# Designing an antibody Fv against a Streptomyces DUF433 domain-containing protein

Target: MKYIESKPGVASGHPVIKGTRIRVAHILKLRLDGLSLEEMREWYPWVPATHLRGAIDEALQHVDRPIHA

Starting Fv, with heavy (H:) and light (L:) chains each numbered sequentially: VH: EVKLVESEGGLVQPGSSMKFSCTASGFIFEEYPFAWVRQVPGKGLEWVANIFPDGIRTDYLDSLKSRFIISRDNAKNILYLQMSSLKSEDTATYYCARHKTPSTFAYWGQGTTLTVSS VL: DIVMTQSQKFMSTSVGDRVSVTCKASQNIGNKLAWYQQKPGQSPKALIYSASNRESGVPDRFTGSGSGTDFTLTINNVQSEDLAYFCQQYYKTPFTFGGGTKLEIK

Structure prediction before any mutation:
């Protein structure tokens, strides 16, 4: 994965944005709560916009798969 | 469950300093911005300050920024408010609050009361 | 600073009534308005964000409406508790609150 990683000792191994401790699930929840990518950048100014966008896209690709395939 | 617990309040004299802490549990503290909001007895709510997840970006009510410092310890899950040169108008119940969206407060502590009196 | 005005500090009502709590902003804030409920001795509880969206778990008897400068919280089927309601703008810092409106139940 280009924008998502999972490491021992970081967020209990949950998927995070590469190079950060920010869970991908948290970012998706913020989108559901109505935060734009621009607003998220205000919360996390050290995270590049490409990484936020890329992590969301990769998460969508992983969910957009046949169940039980 | 999301839980925010402010440290014990107190009675202090004008010119004194005081530091409140807010201990957080039930969520990943370092993912969220936090704020302090105070409520003066018999009056409304007043936003005091907020701090972003990096612990570096802060915003203050202009009248307070020379005397109040918001900070956080992401390793210990604690939010702080350092208050100096306290005045009688600083008498209030102080709440720590977690942001849900960029400046709305869905989760609040129980509040802690500061009384500044001679 | 954006001044938030709740012109009625007290409103008399009865259980089961419909009441409307108003809030006026001193400038256009779009839909960047929240409503909070506060019971005596308790911390505020979020009810509405973005002027009209209910927070999770908030009953549908609470309805937010308005945009720009004029906002309304409508409470259907008022309950028997003595409650206060505050509006808040989050368009820009300093984030400011209305002075509050307290329902007095007869």
């Amino acid at each position: 994965m280009k924008y998502i990683e999972s490491k021992p000792g970081v967020a209990s191994g949950h998927p995070v944005i590469k190079g950060t401790r920010i869970r991908v699930a948290h970012i998706l929840k913020l989108r559901l709560d109505g935060l734009s990518l621009e607003e998220m950048r205000e919360w996390y100014p050290w995270v590049p916009a490409t990484h936020l966008r890329g992590a969301i896209d990769e998460a969508l690709q992983h969910v957009d798969r046949p169940i039980h395939a | 469950e999301v839980k925010l617990v402010e440290s014990e309040g107190g009675l202090v004299q004008p010119g004194s300093s005081m530091k409140f802490s807010c201990t957080a549990s039930g969520f990943i503290f370092e993912e969220y911005p936090f704020a302090w909001v105070r409520q003066v007895p018999g009056k409304g709510l007043e936003w005091v300050a907020n701090i972003f997840p990096d612990g570096i970006r802060t915003d203050y009510l202009d009248s307070l920024k020379s005397r109040f410092i918001i900070s956080r310890d992401n390793a210990k899950n604690i939010l702080y408010l350092q208050m100096s040169s306290l005045k009688s108008e600083d008498t209030a119940t102080y709440y720590c609050a977690r942001h849900k969206t960029p400046s709305t407060f869905a989760y609040w502590g129980q509040g802690t009361t500061l009384t500044v009196s001679s | 600073d954006i001044v938030m005005t709740q012109s009625q500090k007290f409103m008399s009502t009865s259980v089961g009534d419909r009441v409307s709590v108003t809030c006026k902003a001193s400038q256009n804030i779009g839909n960047k308005l929240a409503w909070y409920q506060q019971k005596p001795g308790q911390s505020p509880k979020a009810l509405i964000y973005s002027a009209s969206n209910r927070e999770s778990g908030v009953p549908d008897r609470f309805t937010g409406s308005g945009s720009g400068t004029d906002f309304t919280l409508t409470i259907n089927n008022v309950q028997s508790e003595d409650l206060a309601y505050f509006c808040q703008q989050y368009y820009k810092t300093p984030f400011t609150f209305g002075g509050g409106t307290k329902l007095e139940i007869k």

All structures and binding changes here are computed predictions, not measurements.

## Variant 1

Is the target predicted to be bound less tightly after H:E31D/H:P33A?

Yes, far less tightly, and no reliable pose emerges. In the starting design, H:E31 forms a salt bridge with target R23 and hydrogen bonds with R23, H26 and Y44, while H:P33 rests against target W43. The shorter aspartate may struggle to reach R23, and alanine offers W43 less surface.

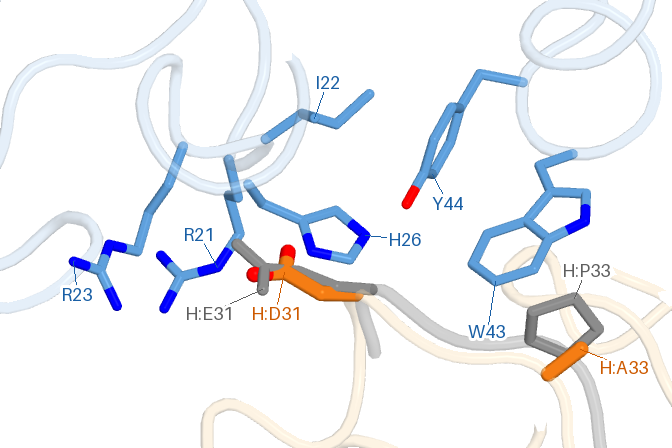
H:E31D/H:P33A near target R23, H26 and W43, with old side chains gray, new ones orange and target residues blue. These views use one predicted model apiece and draw its polar contacts as dashes; some don't hold up in repeat predictions, and the text doesn't count them.

## Variant 2

Can I order H:E30Y/H:R57L without worrying about losing binding?

No, predicted binding drops sharply, leaving the pose uncertain. Tyrosine cannot reproduce the salt bridge from H:E30 to target R21, nor can leucine's side chain replace the hydrogen bond from H:R57 to the backbone of target E42.

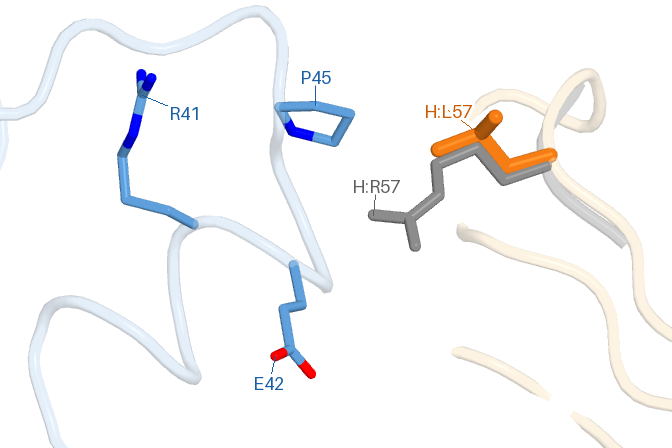
H:R57L laid onto the earlier pose, beside target R41, E42 and P45.

## Variant 3

Would H:E30Q/H:R57E help or hurt the interaction?

It is predicted to hurt badly, with no dependable pose. Glutamine removes the charge facing target R21, and glutamate at H:57 may repel target E42.

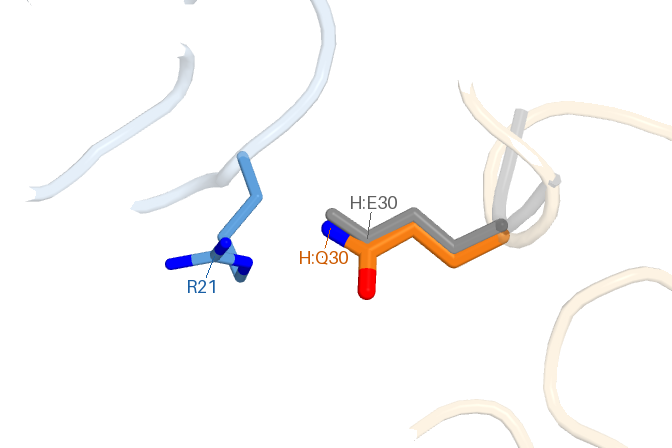
H:E30Q laid onto the earlier pose, beside target R21.

## Variant 4

Should I prioritize H:Y32L/H:P53L/H:P102T when choosing which binders to make?

No, expected binding falls steeply, and the binder cannot be placed with confidence. The original rings all touch the target: H:Y32 at H26 and W43, H:P53 at W43 and Y44, and H:P102 at L35 and E39. Replacing two prolines may also loosen the loops.

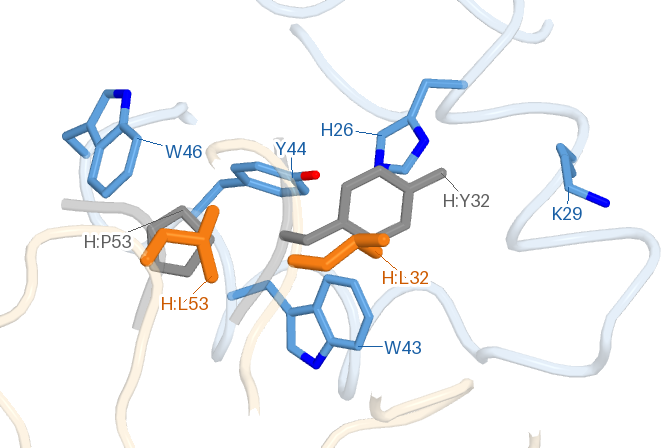
H:P53L and H:Y32L near target H26, W43 and Y44.

## Variant 5

Will modelled binding be weaker after H:F52Y/H:S103N?

No, it is stronger, and this becomes the running best. H:Y52 preserves the aromatic packing against target E42 and W43, while H:N103 grazes E42, where serine had no stable contact. These small differences do not clearly explain the gain.

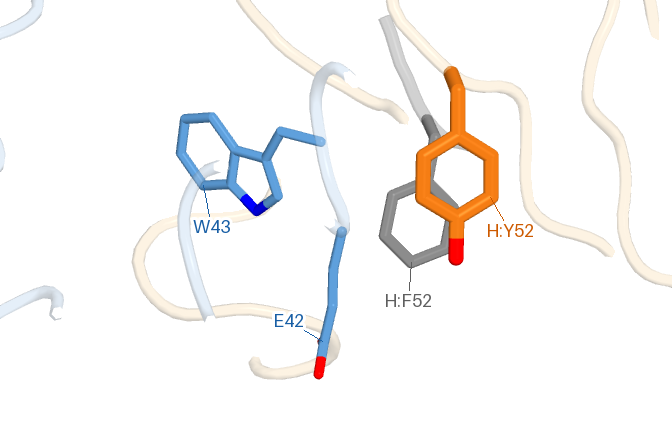
H:F52Y beside target E42 and W43.

## Variant 6

Can I order H:Y32N/H:P53V and expect to keep binding?

No, a large drop is predicted, without a trustworthy pose. Asparagine lacks the broad ring that H:Y32 lays against target H26 and W43. Valine may fit less well than H:P53 among target W43, Y44 and W46.

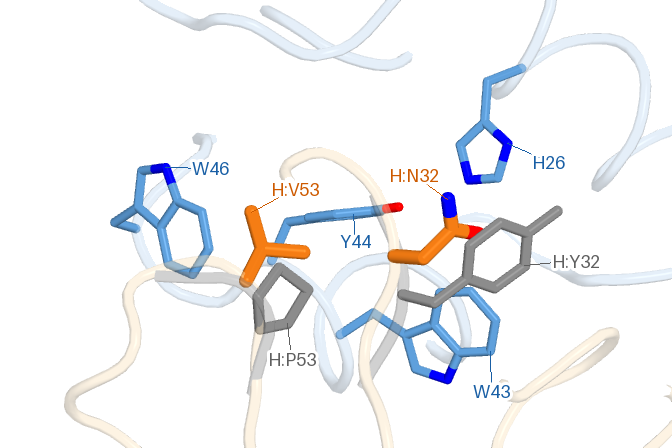
H:P53V and H:Y32N near target H26, W43, Y44 and W46.

## Variant 7

Would H:E30I/H:D54S/H:I56S help or hurt?

It hurts predicted binding. H:I30 gives up the salt bridge to target R21 and only brushes Y44. H:S54 still touches target W46, and H:56 makes no lasting contact either way. L:K32 also loses a salt bridge to target E39, so the two lost charge pairs may outweigh small gains at target H26 and L30.

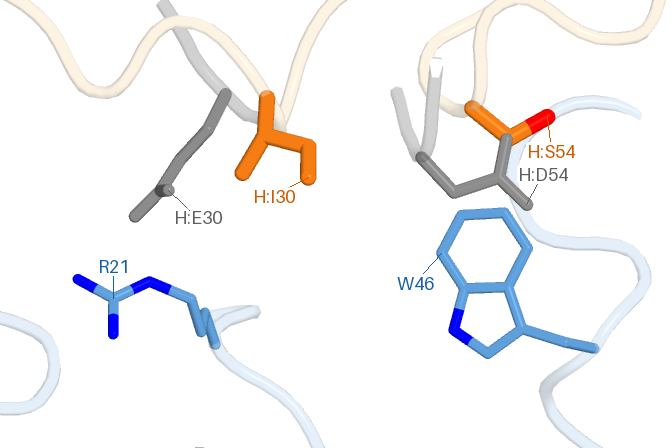
H:E30I and H:D54S with target R21 and W46.

## Variant 8

Does H:E30I/H:Y32P/H:F105Y deserve priority?

No, computed binding falls. H:I30 lies against target R21 but cannot pair with its charge, and H:P32 trades tyrosine's packing on target H26 and W43 for glancing contact with W43 and Y44. Either loss could matter. H:105 stays off the interface.

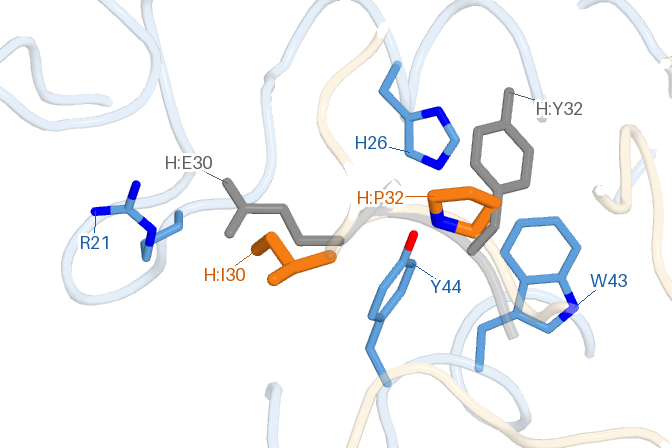
H:E30I and H:Y32P near target R21, H26, W43 and Y44.

## Variant 9

Is a looser hold on the target predicted after H:E30S/H:P33M/H:D54L?

Yes, much looser, and the pose is unresolved. Serine forfeits the salt bridge to target R21. The larger methionine and leucine may crowd target W43 and W46, which H:P33 and H:D54 touch in the running best.

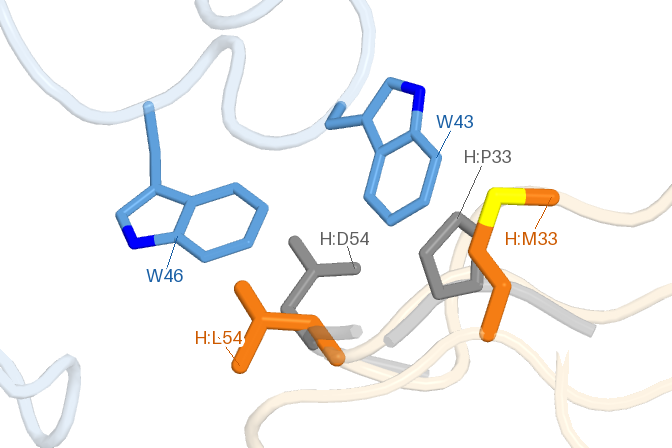
H:P33M and H:D54L beside target W43 and W46.

## Variant 10

Can I order H:Y52W/H:R57Q without risking binding?

No, binding is expected to drop. H:W52 stays against target W43 and hydrogen-bonds to the backbone of target E42, but H:Q57 loses arginine's bond to that backbone and merely skims P45. Losing the positive charge near E42 may contribute.

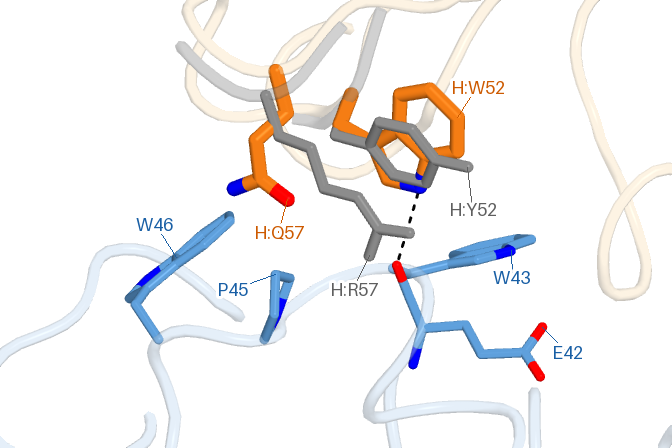
H:Y52W/H:R57Q near target E42, W43, P45 and W46.

## Variant 11

Would H:P102A/H:N103L help or hurt the modelled interaction?

It hurts. H:P102 packs against target L35, whereas alanine only grazes L35 and W43. H:L103 makes faint contact with target E42 and W43, apparently too little to compensate.

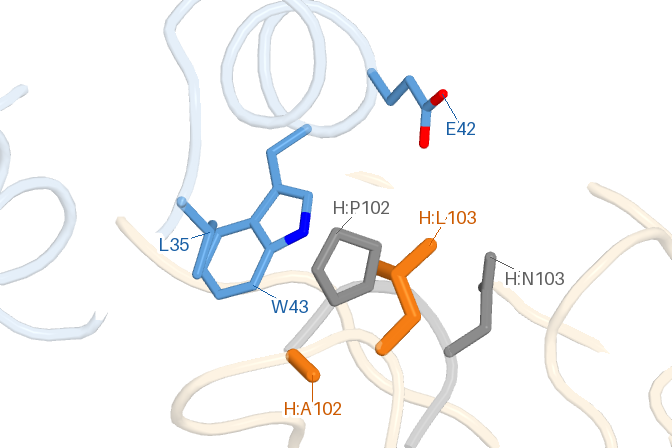
H:P102A/H:N103L near target L35, E42 and W43, with the old binder laid onto the new pose.

## Variant 12

Should I put H:E30N/H:T101A high on my list?

No, predicted binding declines. H:A101 sits closer against target L35 than threonine does, and H:N103 settles onto W43. However, neutral H:N30 loses the salt bridge and most of its contact with target R21, a plausible cause.

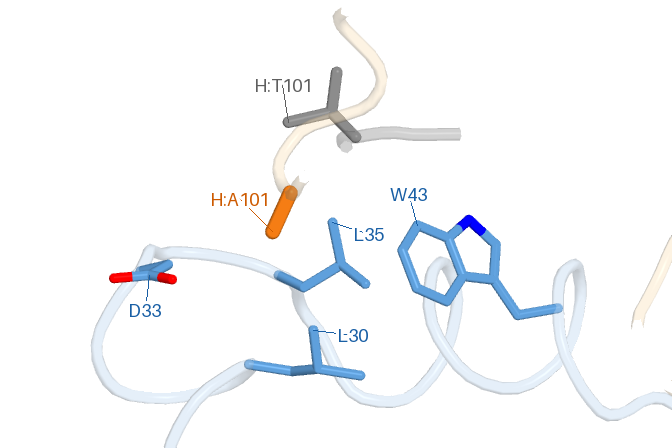
H:T101A near target L30, D33, L35 and W43.

## Variant 13

Is the target expected to be bound less tightly after H:D54S/H:R57K?

No, more tightly, making this the running best. The pose shifts: H:S54 keeps its contact with target W46, adds P45 and forms a backbone-to-backbone hydrogen bond with W43. H:K57 swaps arginine's backbone bond for a salt bridge with target E42.

H:I28 also reaches target A11, and H:E31 packs against I22 and R23, although H:Y52 leaves E42 and L:K32 loses its bridge to E39. Since H:D54S also appears in variant 7, its value may depend on the accompanying mutations.

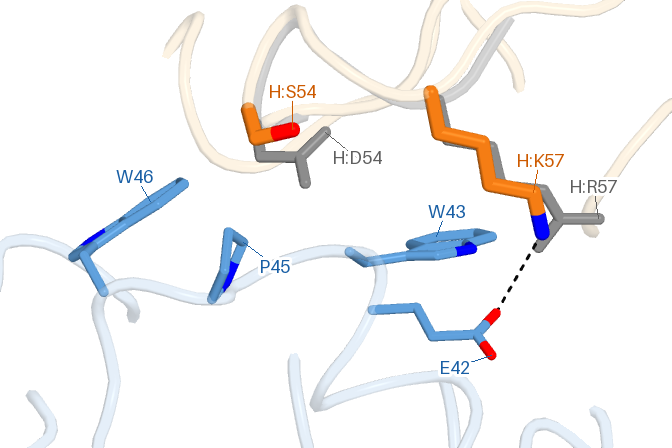
H:D54S/H:R57K near target E42, W43, P45 and W46, with the old binder laid onto the new pose.

## Variant 14

Can I order H:P33S/H:Y52H/H:T101R and count on keeping binding?

No, predicted binding drops sharply. H:R101 gains a salt bridge with target D33, and H:H52 hydrogen-bonds to the backbone of target E42 but leaves W43. H:S33 still touches W43, though with a small polar side chain. Poorer nonpolar cover of this tryptophan may outweigh the new bonds.

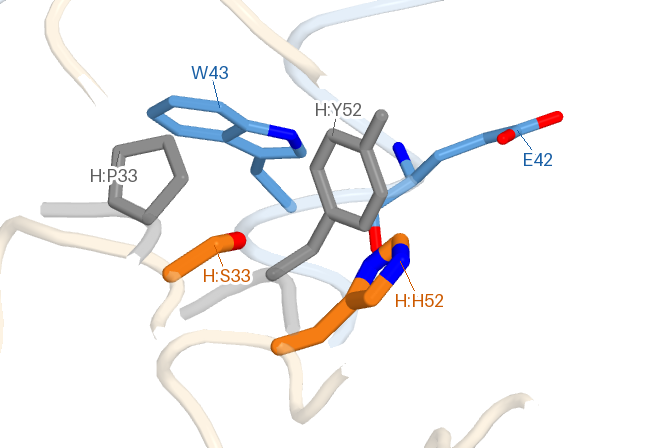
H:Y52H and H:P33S beside target E42 and W43.

## Variant 15

Would H:E31D/H:Y52I help or hurt?

It hurts computed binding severely, and the pose moves. H:D31 keeps its backbone bonds to target H26 and Y44 but loses the salt bridge and hydrogen bond to R23, suggesting that aspartate is too short. H:I52 contacts target P45 instead of W43, and H:K57 loses its bridge to E42.

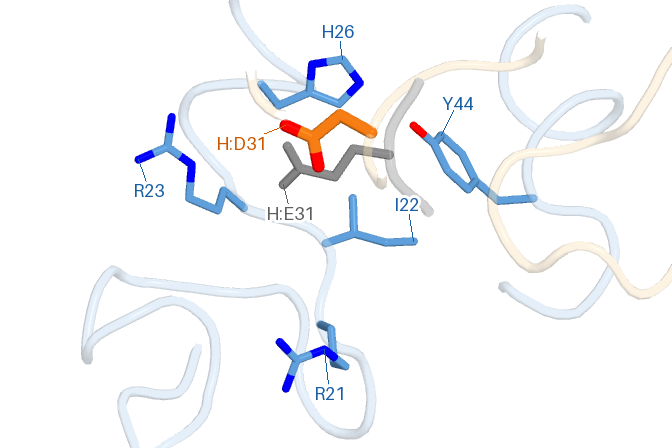
H:E31D near target R21, I22, R23, H26 and Y44.

## Variant 16

Should I prioritize H:E30M/H:Y32D/H:Y52E?

No, expected binding falls a long way, and no convincing pose forms. In the running best, H:E30 packs against target R21, H:Y32 touches H26 and hydrogen-bonds to R23, and H:Y52 covers W43. Two aromatic rings become acids, and glutamate seems a poor partner for W43, especially near target E42.

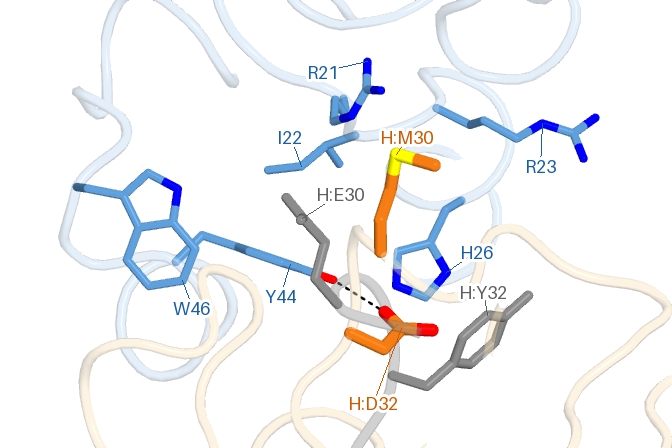
H:E30M and H:Y32D near target R21, R23 and H26.

## Variant 17

Will predicted binding be weaker after H:I28M/H:P53M/H:K57N?

Yes, far weaker, with the pose in doubt. Asparagine cannot maintain the salt bridge to target E42. Flexible methionines may also fit less snugly than H:I28 against target A11 and R23, or H:P53 against W43 and Y44.

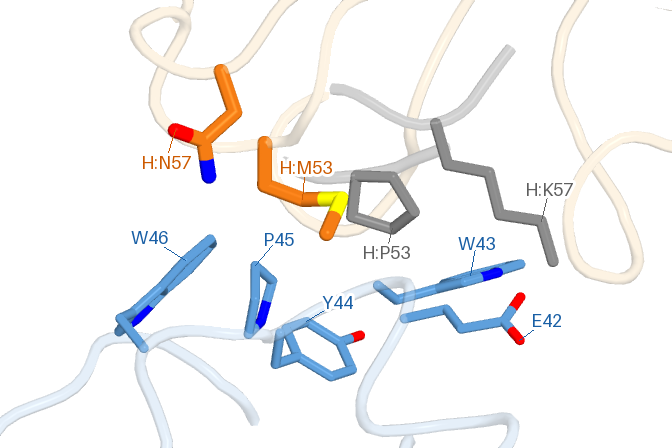
H:P53M and H:K57N near target E42, W43 and Y44.

## Variant 18

Can I order H:E30I/H:Y32P/L:F95L without worrying about losing binding?

Yes, binding is predicted to improve, so this becomes the running best. H:I30 keeps the packing against target R21, H:P32 gives up tyrosine's contacts with R23 and H26, and H:P102 gains contact with D33. L:95 has no stable target contact before or after.

The same heavy-chain pair fares worse in variant 8. Here H:E30 already lacks its salt bridge to R21, so replacing it may cost less. The third mutation differs too, and the contacts leave the gain itself unexplained.

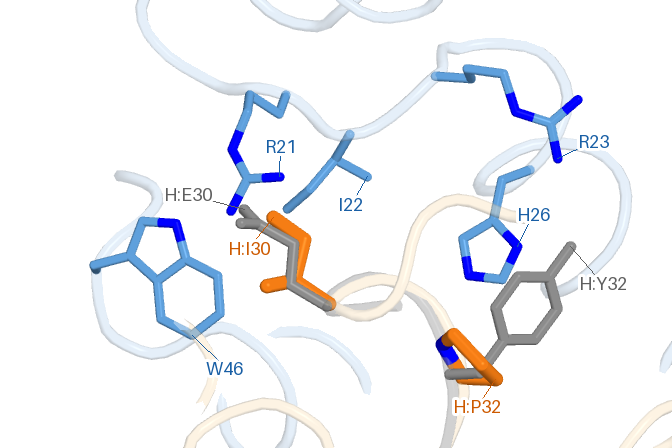
H:E30I and H:Y32P near target R21, R23 and H26.

## What this target wants from a binder

The overall best is variant 18, which carries H:E30I/H:Y32P/H:F52Y/H:D54S/H:R57K/H:S103N/L:F95L. Its predicted binding is far better than the starting design's, with moderate confidence in the interface.

Final sequence: VH: EVKLVESEGGLVQPGSSMKFSCTASGFIFIEPPFAWVRQVPGKGLEWVANIYPSGIKTDYLDSLKSRFIISRDNAKNILYLQMSSLKSEDTATYYCARHKTPNTFAYWGQGTTLTVSS VL: DIVMTQSQKFMSTSVGDRVSVTCKASQNIGNKLAWYQQKPGQSPKALIYSASNRESGVPDRFTGSGSGTDFTLTINNVQSEDLAYFCQQYYKTPLTFGGGTKLEIK

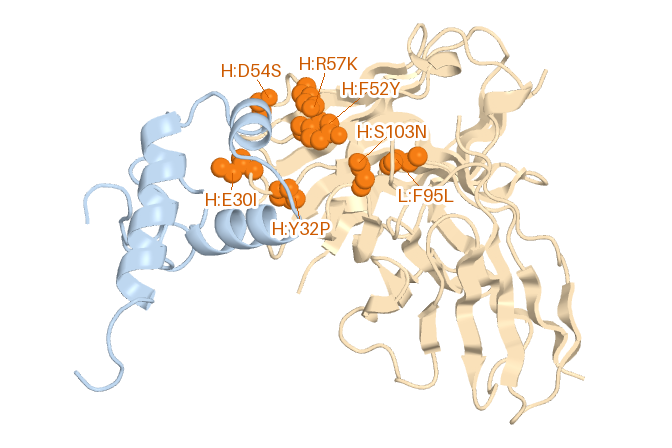
The final complex, with the target pale blue, the binder pale orange and side chains that differ from the start as orange spheres.

Every variant combines mutations, so preferences at single positions are inferences. The predictions favor glutamate at H:31, long enough to reach target R23 while its backbone bonds to H26 and Y44. Around target W43, they favor compact prolines at H:33, H:53 and H:102, with tyrosine at H:52. They also favor a small serine at H:54 beside target P45 and W46, together with a positive lysine at H:57 facing E42.

At the other edge, H:I28 supplies nonpolar packing against target A11 and R23. Isoleucine at H:30, against target R21, and proline at H:32 are favored only in the later background.

The predictions argue against shortening H:E31, removing the positive charge at H:57, replacing the prolines around W43, or giving up H:Y52's packing on that tryptophan, even in exchange for new polar bonds.